Swapping residues in an antibody against archaeal Gar1

The target is Gar1 from a Hadesarchaea archaeon, a protein of the H/ACA RNA-protein complexes, which modify RNA. The chain shown here may be one domain of it.

Target sequence: MREAARKPGGRMKRVGRLLHRTTRGLVARLEAPQKLGEPLLVRGKGEVGRIFDLFGPVSRPYALIRPRKGLGEEELASLLGKELYVEGGR

The binder is an antibody Fv, a paired heavy-chain and light-chain variable domain. Numbering simply runs along each chain as shown.

Starting heavy and light chains: VH: EVQLVESGGDLVKPGGSLKLSCAASGFTLSGYFTSWVRQTPDKRLEWVATIDLEDEDTYYPDTVKGRFTISRDNAKNTLYLQMSSLKSEDTAMYYCTRDSPPEDPGGNYFEYWGQGTSVTVSS VL: NIMMTQSPSSLAVSAGEKVTMNCKSSQSLLNSQTKRNYLAWYQQKPGQSPKLLIYWASNRYSGVPDRFTGSGSGTDFTLTISSVQTEDLAVYYCHQTYSFESQTFGGGTKLEIK

Modelled complex:
Amino acid sequence: MREAARKPGGRMKRVGRLLHRTTRGLVARLEAPQKLGEPLLVRGKGEVGRIFDLFGPVSRPYALIRPRKGLGEEELASLLGKELYVEGGR
Amino acid sequence: EVQLVESGGDLVKPGGSLKLSCAASGFTLSGYFTSWVRQTPDKRLEWVATIDLEDEDTYYPDTVKGRFTISRDNAKNTLYLQMSSLKSEDTAMYYCTRDSPPEDPGGNYFEYWGQGTSVTVSS
Amino acid sequence: NIMMTQSPSSLAVSAGEKVTMNCKSSQSLLNSQTKRNYLAWYQQKPGQSPKLLIYWASNRYSGVPDRFTGSGSGTDFTLTISSVQTEDLAVYYCHQTYSFESQTFGGGTKLEIK
């Protein structure tokens, strides 16, 4: 599990929030365009999944997120409503 | 079984207002992109409004922006189109539509259409 | 806005004939991230609401007969009916959602059966 998302004031950029679950993954609303495969992080939990599809408006897209391996049902439920981050960087 | 039933179409004078309703059954509106599409007397189709998932945003073409408002009442599972400052060119059959579900990647197409409700704007 | 141009505006054929109709967009409808063309085809029979036939340019919607084939990419799209049936009498519309905030339809192609 990656812990980079928990660094205070670091290289983390808020990019959206988790909305709900579907049978195919988690749905998020994003505040800026993102790439397929982008790892998404939750503060205090590290990487929670990766974007595998994008839909809706280009400037504020919805994303389908494949949860990372090892998240159980209670953990997935606890993620709903959480803010999502990407690692900032060069 | 998915059904969309529009109502509230009427004859109105230019400058008037009208509120259309679309009663949905067989699914929960708030989980889908839902839209209004109109068909003018010359049979041309025009998209006029979309409300996105969880009522996050609404979208309109310039031709109706500022005059039309799309909304949802999730408790009644009903989509609305509030129209004001109506013009003769707003005369059309108004259809309610539902997009594909959000978990079906890359939806963005009108999967279901209602039967339509007729609006005539005439002196 | 992305302009959508359909041709021909109308045509008449005998049952059993192959029909091809075209839809051209003023900009590419291909999304480089998803690799999909955001182009749909709808059929509207007389007195009825439109029905979805094809999504993402080439995917048949559930229940649509396999004589309907969508093809094309970028700016040029085609709907083909391999052996027209009498019940295919309709107006056919293309629709782009590449510009989700400014969606547009083509003007339609009216298919008549002689």

The site on Gar1 mixes two kinds of surface. Phe55, Tyr62, Leu54, Pro57 and Val58 offer nonpolar and aromatic contact, while Arg17, Arg24, Arg29 and Arg60 bring positive charge, with Asp53 a negative spot among them. In the starting design, heavy-chain Phe33 and Leu53 lay against Phe55 and Tyr62, heavy-chain Asp52 and Asp57 formed salt bridges with Arg29, and light-chain Phe100 covered Gly56 and Pro57. Light-chain Arg36 paired with Asp53.

Every structure and every verdict on binding below was computed, drawn from a model's reading of the interface, and none was measured. Each candidate was compared with the incumbent, the best design up to that point.

1. The first candidate carried heavy-chain E103L/P105D and light-chain Q33Y. In the starting design, heavy-chain Glu103 rested on target Thr22 and made a backbone hydrogen bond to Arg24. Heavy-chain Pro105 grazed Arg24 and Asp53, and light-chain Gln33 grazed Lys35 and Leu36. The trio was predicted to strengthen binding, and it became the incumbent. Leu103 kept the backbone bond and now met Phe55, Asp105 still only grazed Arg24, and Tyr33 spread over Pro33, Gln34, Lys35 and Leu54. Light-chain Glu101 also gained a hydrogen bond to Ser59. The larger, aromatic Tyr33 probably offered more contact surface than glutamine, though the three swaps were not separated.

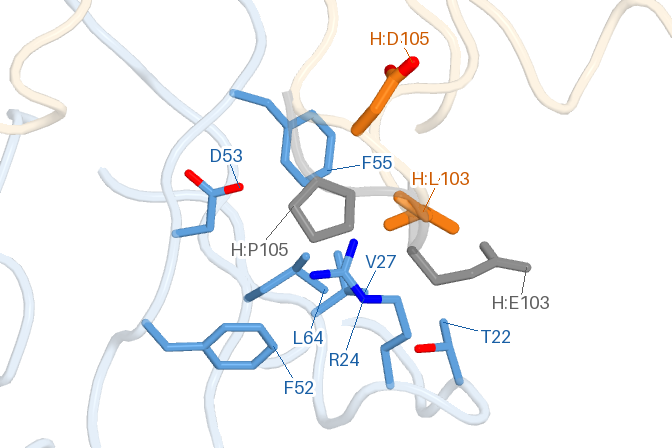
Close-up of heavy-chain E103L and P105D near target Thr22, Arg24, Asp53 and Phe55, with the old side chains gray, the new ones orange and the target's residues blue. Here and below, any dashes link polar atoms that lie close in one sampled model; the discussion ignores those that don't recur across predictions.

2. Next came heavy-chain F33W/T34N. Phe33 sat against target Phe55, Gly56, Pro57 and Tyr62, while Thr34 had no steady contact with Gar1. This pair was predicted to weaken binding severely, so the incumbent stayed. The model could not place the altered interface with confidence, which leaves no new contacts to read. Tryptophan is bulkier than phenylalanine and may not have fitted the same space, but T34N could also have contributed.

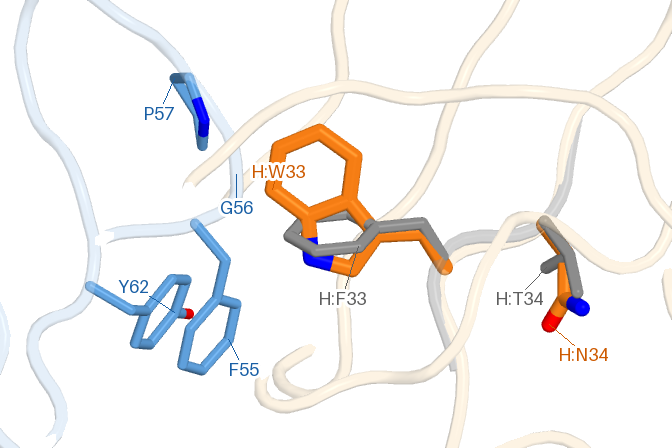
Close-up of heavy-chain F33W and T34N, laid onto the earlier design's pose, near target Phe55, Gly56, Pro57 and Tyr62.

3. Heavy-chain D52S/L103I followed. Asp52 formed a salt bridge with target Arg29 and both touched and hydrogen-bonded Tyr62; Leu103 met Phe55 and held Arg24 through its backbone. Predicted binding was essentially unchanged, and the incumbent was kept. Ser52 retained its contacts with Tyr62 but, having no charge, lost the bridge to Arg29. Ile103 shifted to Thr22 and Arg24. Elsewhere, heavy-chain Asp55 gained a hydrogen bond to Tyr62, while heavy-chain Asp104 lost its backbone bond to Arg24 and light-chain Tyr33 left Lys35. Gains and losses may roughly have cancelled.

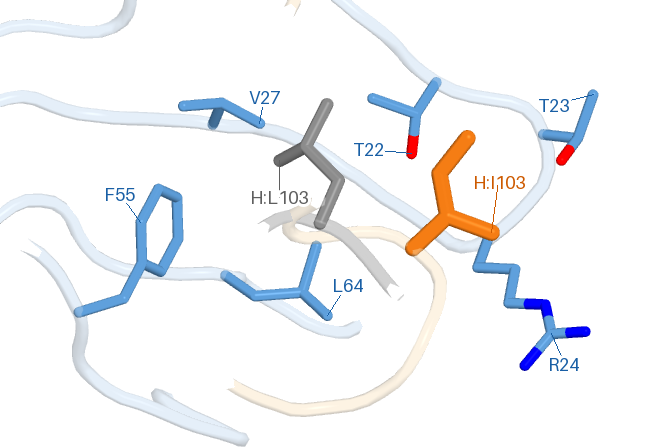
Close-up of heavy-chain L103I near target Thr22, Arg24, Val27 and Phe55.

4. The next candidate paired heavy-chain F33Y with Y59K. Phe33 again covered target Phe55, Gly56, Pro57 and Tyr62, and Tyr59 lay on Pro57 with a hydrogen bond to Arg29. The combination was predicted to weaken binding by a wide margin and was set aside. No dependable arrangement of the new side chains emerged. One likely problem is charge, since Lys59 would sit near the like-charged Arg29; the added hydroxyl of Tyr33 cannot be ruled out as a second.

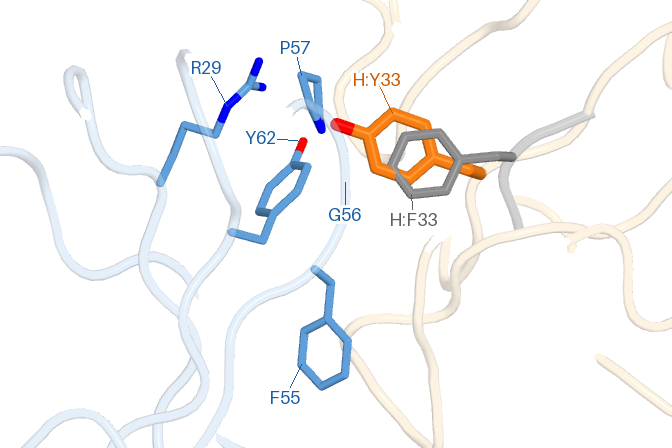
Close-up of heavy-chain F33Y near target Arg29, Phe55, Gly56, Pro57 and Tyr62.

5. Attention moved to the light chain with Y98R/E101W. Tyr98 made only a glancing contact with target Val58, and Glu101 hydrogen-bonded Ser59. The pair was predicted to weaken binding drastically, leaving the incumbent in place. Its interface could not be modelled reliably. Together the swaps removed a negative charge and added a positive one near Arg60, a plausible source of repulsion, although the bulk of tryptophan may matter as well.

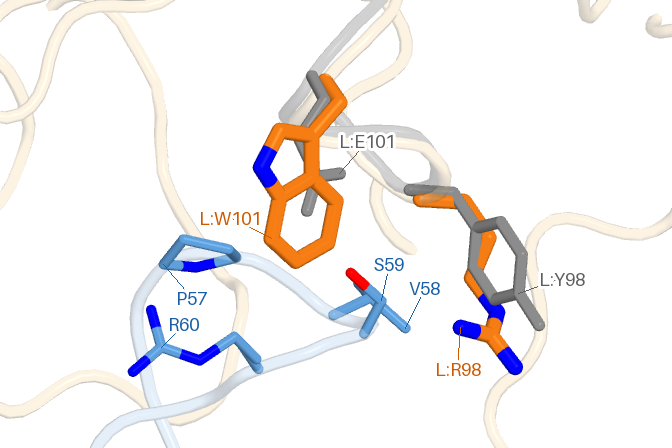
Close-up of light-chain Y98R and E101W, laid onto the earlier design's pose, near target Pro57, Val58, Ser59 and Arg60.

6. This candidate joined heavy-chain L53V to light-chain F100Q. In the incumbent, Leu53 only skimmed target Phe55, whereas Phe100 rested on Gly56 and Pro57. The swaps were predicted to weaken binding, clearly though less drastically than the previous pair, and were not carried forward. The modelled positions of Val53 and Gln100 were too uncertain to interpret. Gln100 put a polar group where a nonpolar one had faced Pro57, which may account for part of the loss.

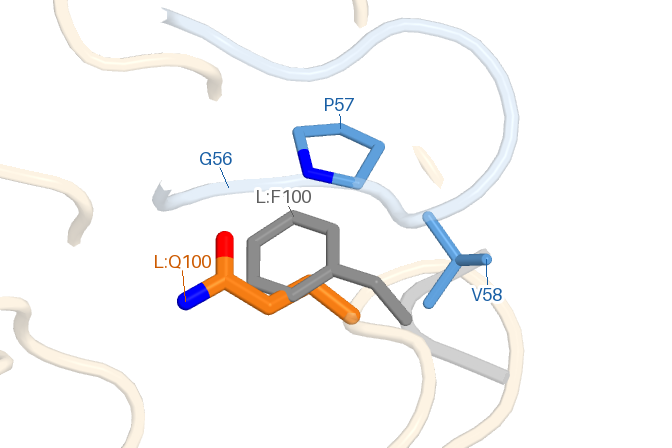
Close-up of light-chain F100Q near target Gly56, Pro57 and Val58.

7. Heavy-chain L103E/F110P came next. Leu103 touched target Phe55 and made its backbone bond to Arg24; Phe110 had no steady contact with the target. The prediction was a draw, so the incumbent remained. Glu103 preserved the backbone bond and turned from Phe55 to Arg24, Pro110 stayed out of contact, and light-chain Glu101 now reached Pro57. Placing a negative side chain beside Arg24 may have made up for the nonpolar contact that was lost.

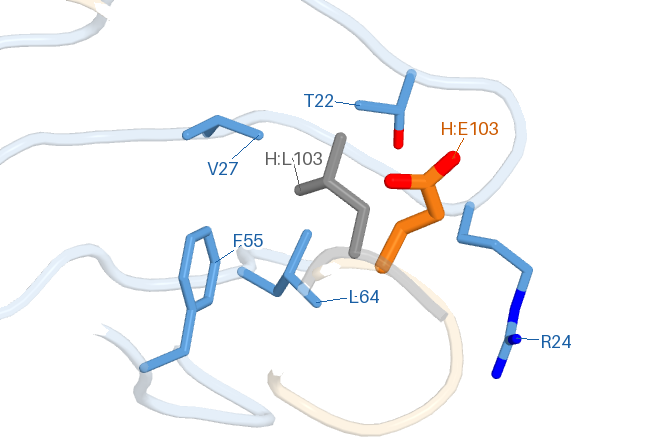
Close-up of heavy-chain L103E near target Thr22, Arg24, Val27 and Phe55.

8. Heavy-chain Y59R/D104S was then modelled. Tyr59 covered target Pro57 and hydrogen-bonded Arg29, and Asp104 reached Arg24 through a backbone hydrogen bond. Binding was predicted to weaken greatly, and the incumbent held. The new interface was not resolved with any confidence. Arg59, like the lysine modelled there earlier, would place positive charge near Arg29, and repulsion is a reasonable guess; D104S also took away a negative charge near Arg24.

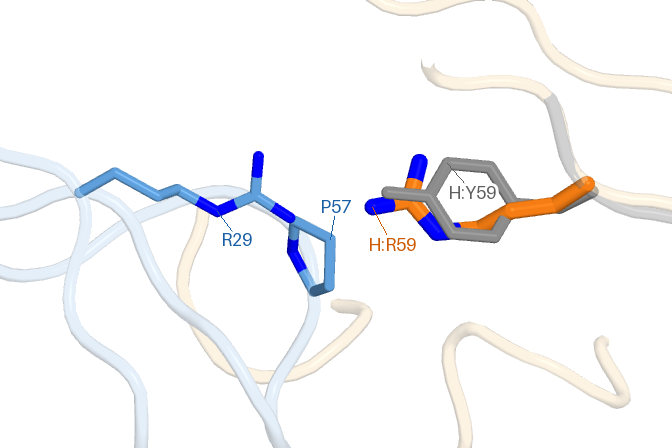
Close-up of heavy-chain Y59R, laid onto the earlier design's pose, near target Arg29 and Pro57.

9. A triple candidate combined heavy-chain P102R/L103E with light-chain Y33N. Pro102 rested on target Phe55, Leu103 met Phe55 and bonded Arg24 through its backbone, and Tyr33 covered Pro33, Gln34, Lys35 and Leu54. The result was predicted to weaken binding heavily, and the candidate was dropped. Its contacts could not be assigned. Since L103E had been neutral beside F110P, suspicion falls more on the other two: Arg102 brought charge to a nonpolar contact, and Asn33 gave up an aromatic ring.

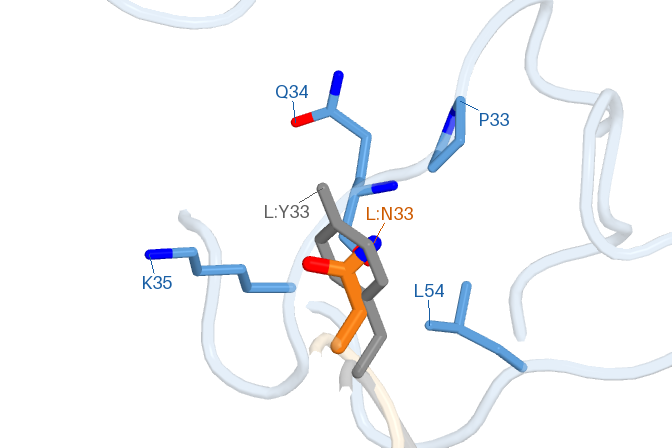
Close-up of light-chain Y33N near target Pro33, Gln34, Lys35 and Leu54.

10. Heavy-chain L53Y/D55E altered two neighbors in the same loop. Leu53 barely reached target Phe55, while Asp55 formed a salt bridge with Arg29. The pair was predicted to strengthen binding and became the new incumbent. Tyr53 lay on Phe55 and Tyr62 and hydrogen-bonded His20. Glu55 bridged both Arg17 and Arg29, with a backbone hydrogen bond to Tyr62. Light-chain Glu101 gained contact with Pro57, while heavy-chain Glu54 lost a hydrogen bond to His20. Tyrosine's ring and hydroxyl, and glutamate's longer reach, both suit these neighbors, but their shares were not isolated.

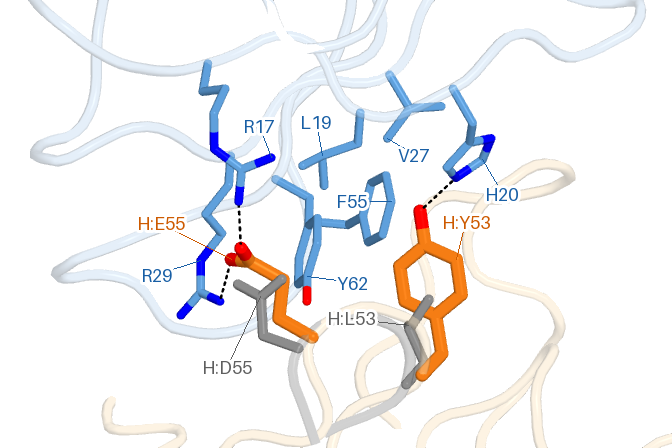
Close-up of heavy-chain L53Y and D55E near target Arg17, His20, Arg29, Phe55 and Tyr62.

11. Heavy-chain Y53R/Y59P/P102M tested three contact positions at once. Tyr53 touched target Phe55 and Tyr62 and hydrogen-bonded His20, Tyr59 lay on Pro57 and bonded Arg29, and Pro102 rested on Phe55. Binding was predicted to weaken profoundly, so nothing was carried forward. The model offered no trustworthy placement for the three. Two aromatic side chains disappeared together, a probable cost, but the blame cannot be divided.

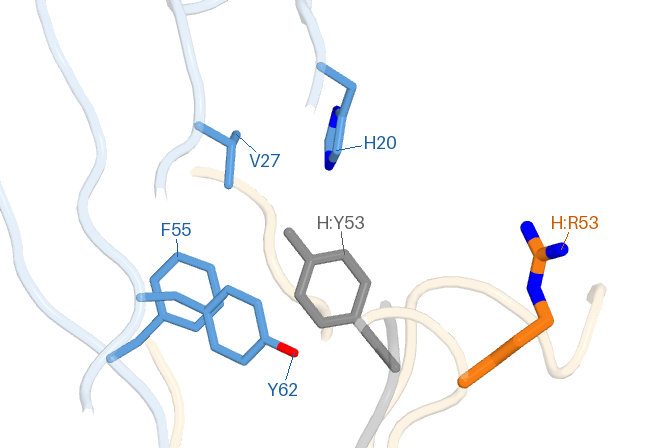
Close-up of heavy-chain Y53R, laid onto the earlier design's pose, near target His20, Val27, Phe55 and Tyr62.

12. Heavy-chain D57S and light-chain R36A changed two charged residues. Asp57 formed salt bridges with target Arg29 and Arg60, and Arg36 formed one with Asp53. Together they were predicted to weaken binding, and the incumbent stayed. Ser57 merely brushed Arg29, and Ala36 made no steady contact. Heavy-chain Glu55 lost its bridge to Arg17, light-chain Tyr33 left Leu54 and light-chain Glu101 left Pro57, while light-chain Tyr38 and Tyr98 moved onto Val58. Neither replacement can carry the charge its bridge required, which likely outweighed those gains.

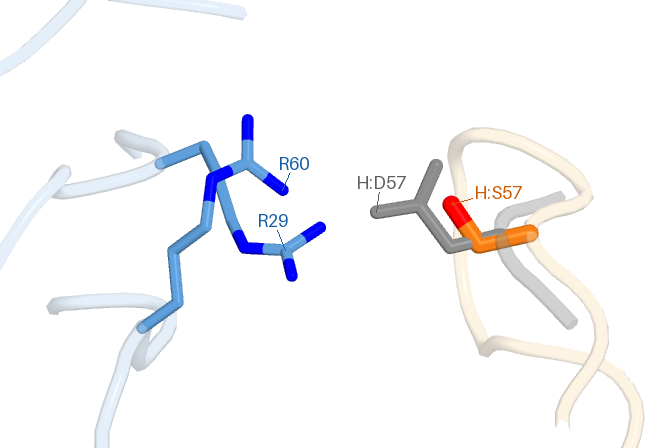
Close-up of heavy-chain D57S near target Arg29 and Arg60.

13. Heavy-chain G31N/P102F came next. Gly31 had no steady contact with the target, and Pro102 rested on Phe55. The candidate was predicted to strengthen binding and took over as the incumbent. Phe102 stayed on Phe55 and added a backbone hydrogen bond to Arg24; Asn31 still touched nothing steadily. Heavy-chain Tyr53 now also lay on His20, and heavy-chain Asp105 gained a backbone bond to Arg24. In exchange, Glu55 lost Arg17, Leu103 left Phe55 and Asp104 lost its backbone bond. An aromatic ring against Phe55 is the likelier contributor, though G31N was not tested apart.

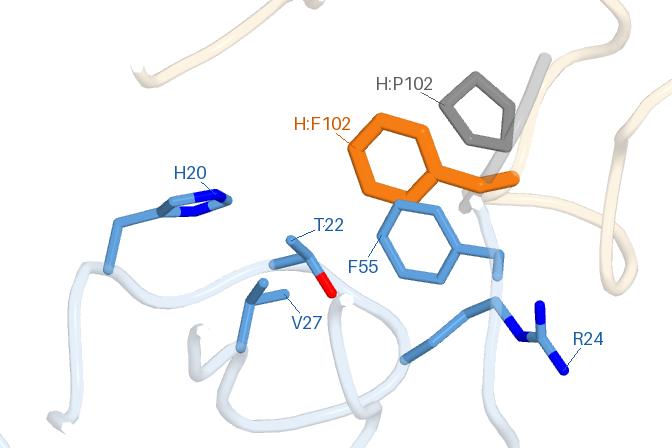
Close-up of heavy-chain P102F near target His20, Thr22, Arg24, Val27 and Phe55.

14. This candidate combined heavy-chain D52G with light-chain T34H. Asp52 held target Arg29 by a salt bridge and met Tyr62 through contact and a hydrogen bond; Thr34 lay against Leu54. The pair was predicted to weaken binding very strongly, and the incumbent was retained. No settled picture of the interface resulted. D52S had cost nothing overall beside L103I, but glycine lacks even the serine side chain that still reached Tyr62. The larger His34 may equally have been at fault.

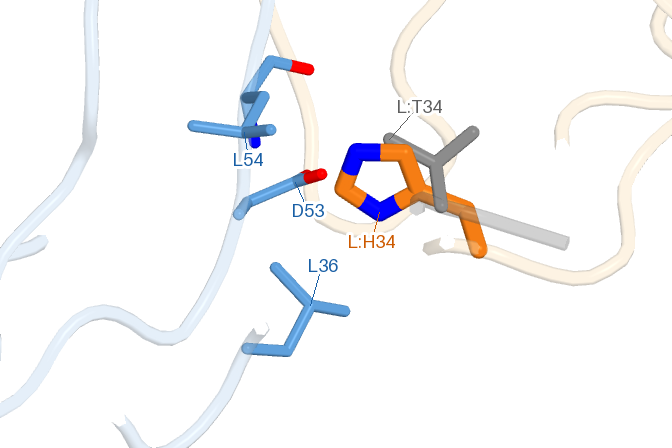
Close-up of light-chain T34H, laid onto the earlier design's pose, near target Leu36, Asp53 and Leu54.

15. Heavy-chain Y53L/E54D/E55D reworked one loop. Tyr53 touched target His20, Phe55 and Tyr62 and hydrogen-bonded His20. Glu54 lay on Leu19, His20 and Tyr62, and Glu55 met Leu19 and Arg29, bridged Arg29 and bonded Tyr62 through its backbone. The three swaps were predicted to weaken binding very markedly and were discarded. Their new positions remained unclear in the model. Every replacement was smaller or shorter than its predecessor, so lost reach is a fair inference.

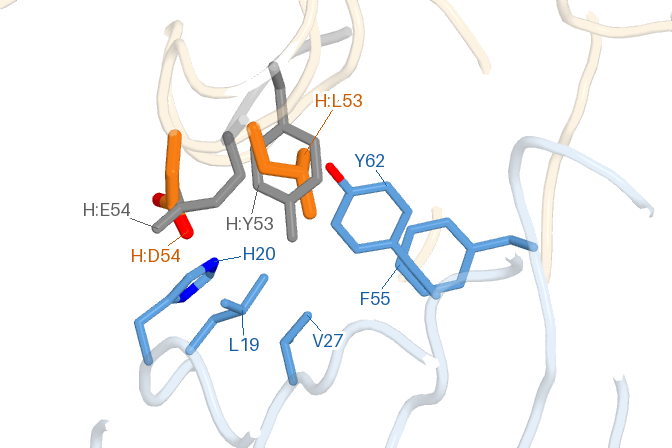
Close-up of heavy-chain Y53L and E54D near target Leu19, His20, Phe55 and Tyr62.

16. Finally, heavy-chain N108Q was joined to light-chain F100I. Asn108 hydrogen-bonded the backbone of target Gly56 through its side chain, and Phe100 rested on Gly56 and Pro57. The pair was predicted to strengthen binding and replaced the incumbent. Gln108 and Ile100 reproduced those same contacts. Light-chain Tyr98 now lay on Val58 and light-chain Glu101 hydrogen-bonded that residue's backbone, while heavy-chain Glu54 left Leu19. Both swaps preserved the type of chemistry at their positions, but the contacts do not fully explain the gain.

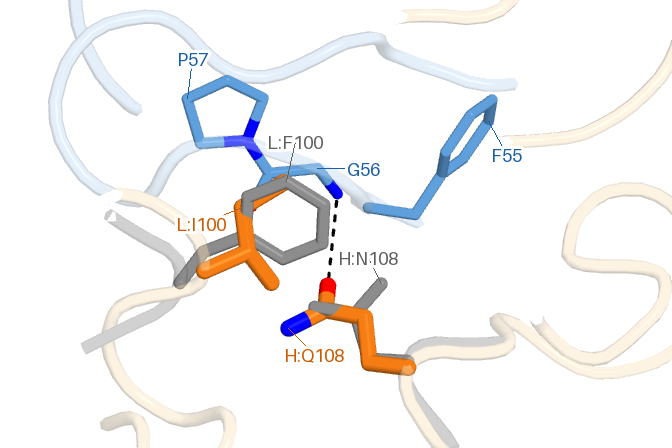
Close-up of heavy-chain N108Q and light-chain F100I near target Phe55, Gly56 and Pro57.

That last candidate was the best overall, and was predicted to bind far more strongly than the starting design. It carried heavy-chain G31N/L53Y/D55E/P102F/E103L/P105D/N108Q and light-chain Q33Y/F100I.

Final heavy and light chains: VH: EVQLVESGGDLVKPGGSLKLSCAASGFTLSNYFTSWVRQTPDKRLEWVATIDYEEEDTYYPDTVKGRFTISRDNAKNTLYLQMSSLKSEDTAMYYCTRDSPFLDDGGQYFEYWGQGTSVTVSS VL: NIMMTQSPSSLAVSAGEKVTMNCKSSQSLLNSYTKRNYLAWYQQKPGQSPKLLIYWASNRYSGVPDRFTGSGSGTDFTLTISSVQTEDLAVYYCHQTYSIESQTFGGGTKLEIK

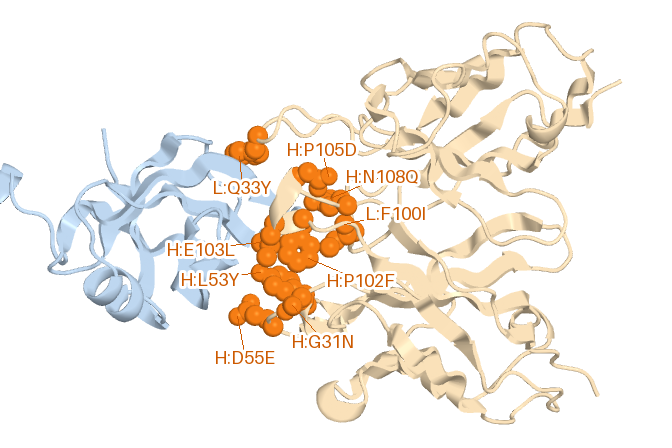
The whole final complex, with the target pale blue, the binder pale orange and the side chains that differ from the start shown as orange spheres.

What this target wants from a binder, as far as the predictions go, is an aromatic core ringed by negative charge. For the core, they favor heavy-chain Phe33, Tyr53 and Phe102 around target Phe55, with Phe33 and Tyr53 also meeting Tyr62. Phe33 is best left alone: tryptophan and tyrosine both appeared in heavily weakened candidates, though each had a companion swap.

Around the arginines, the predictions favor acidic side chains: heavy-chain Glu55 and Asp57 near Arg29, with Asp57 also reaching Arg60. Asp52 belongs to this group with less certainty, since serine was tolerated in one pairing and glycine was not in another. Heavy-chain Tyr59 is worth keeping against Pro57, as lysine, arginine and proline there all came with large predicted losses, never alone. Heavy-chain position 103 looks forgiving: leucine, isoleucine and glutamate gave similar predictions when their companions were mild.

On the light chain, Tyr33 suits the surface from Pro33 to Lys35 and Leu54, position 100 calls for a nonpolar side chain against Pro57, and Arg36 suits Asp53. Glu101 serves Pro57, Val58 and Ser59. The main things to avoid are added positive charge near the target's arginines, polar replacements at nonpolar contacts, and shortened side chains in the heavy-chain loop at 53 to 55. Most swaps were modelled in company, so these are leanings to test one at a time, not settled rules.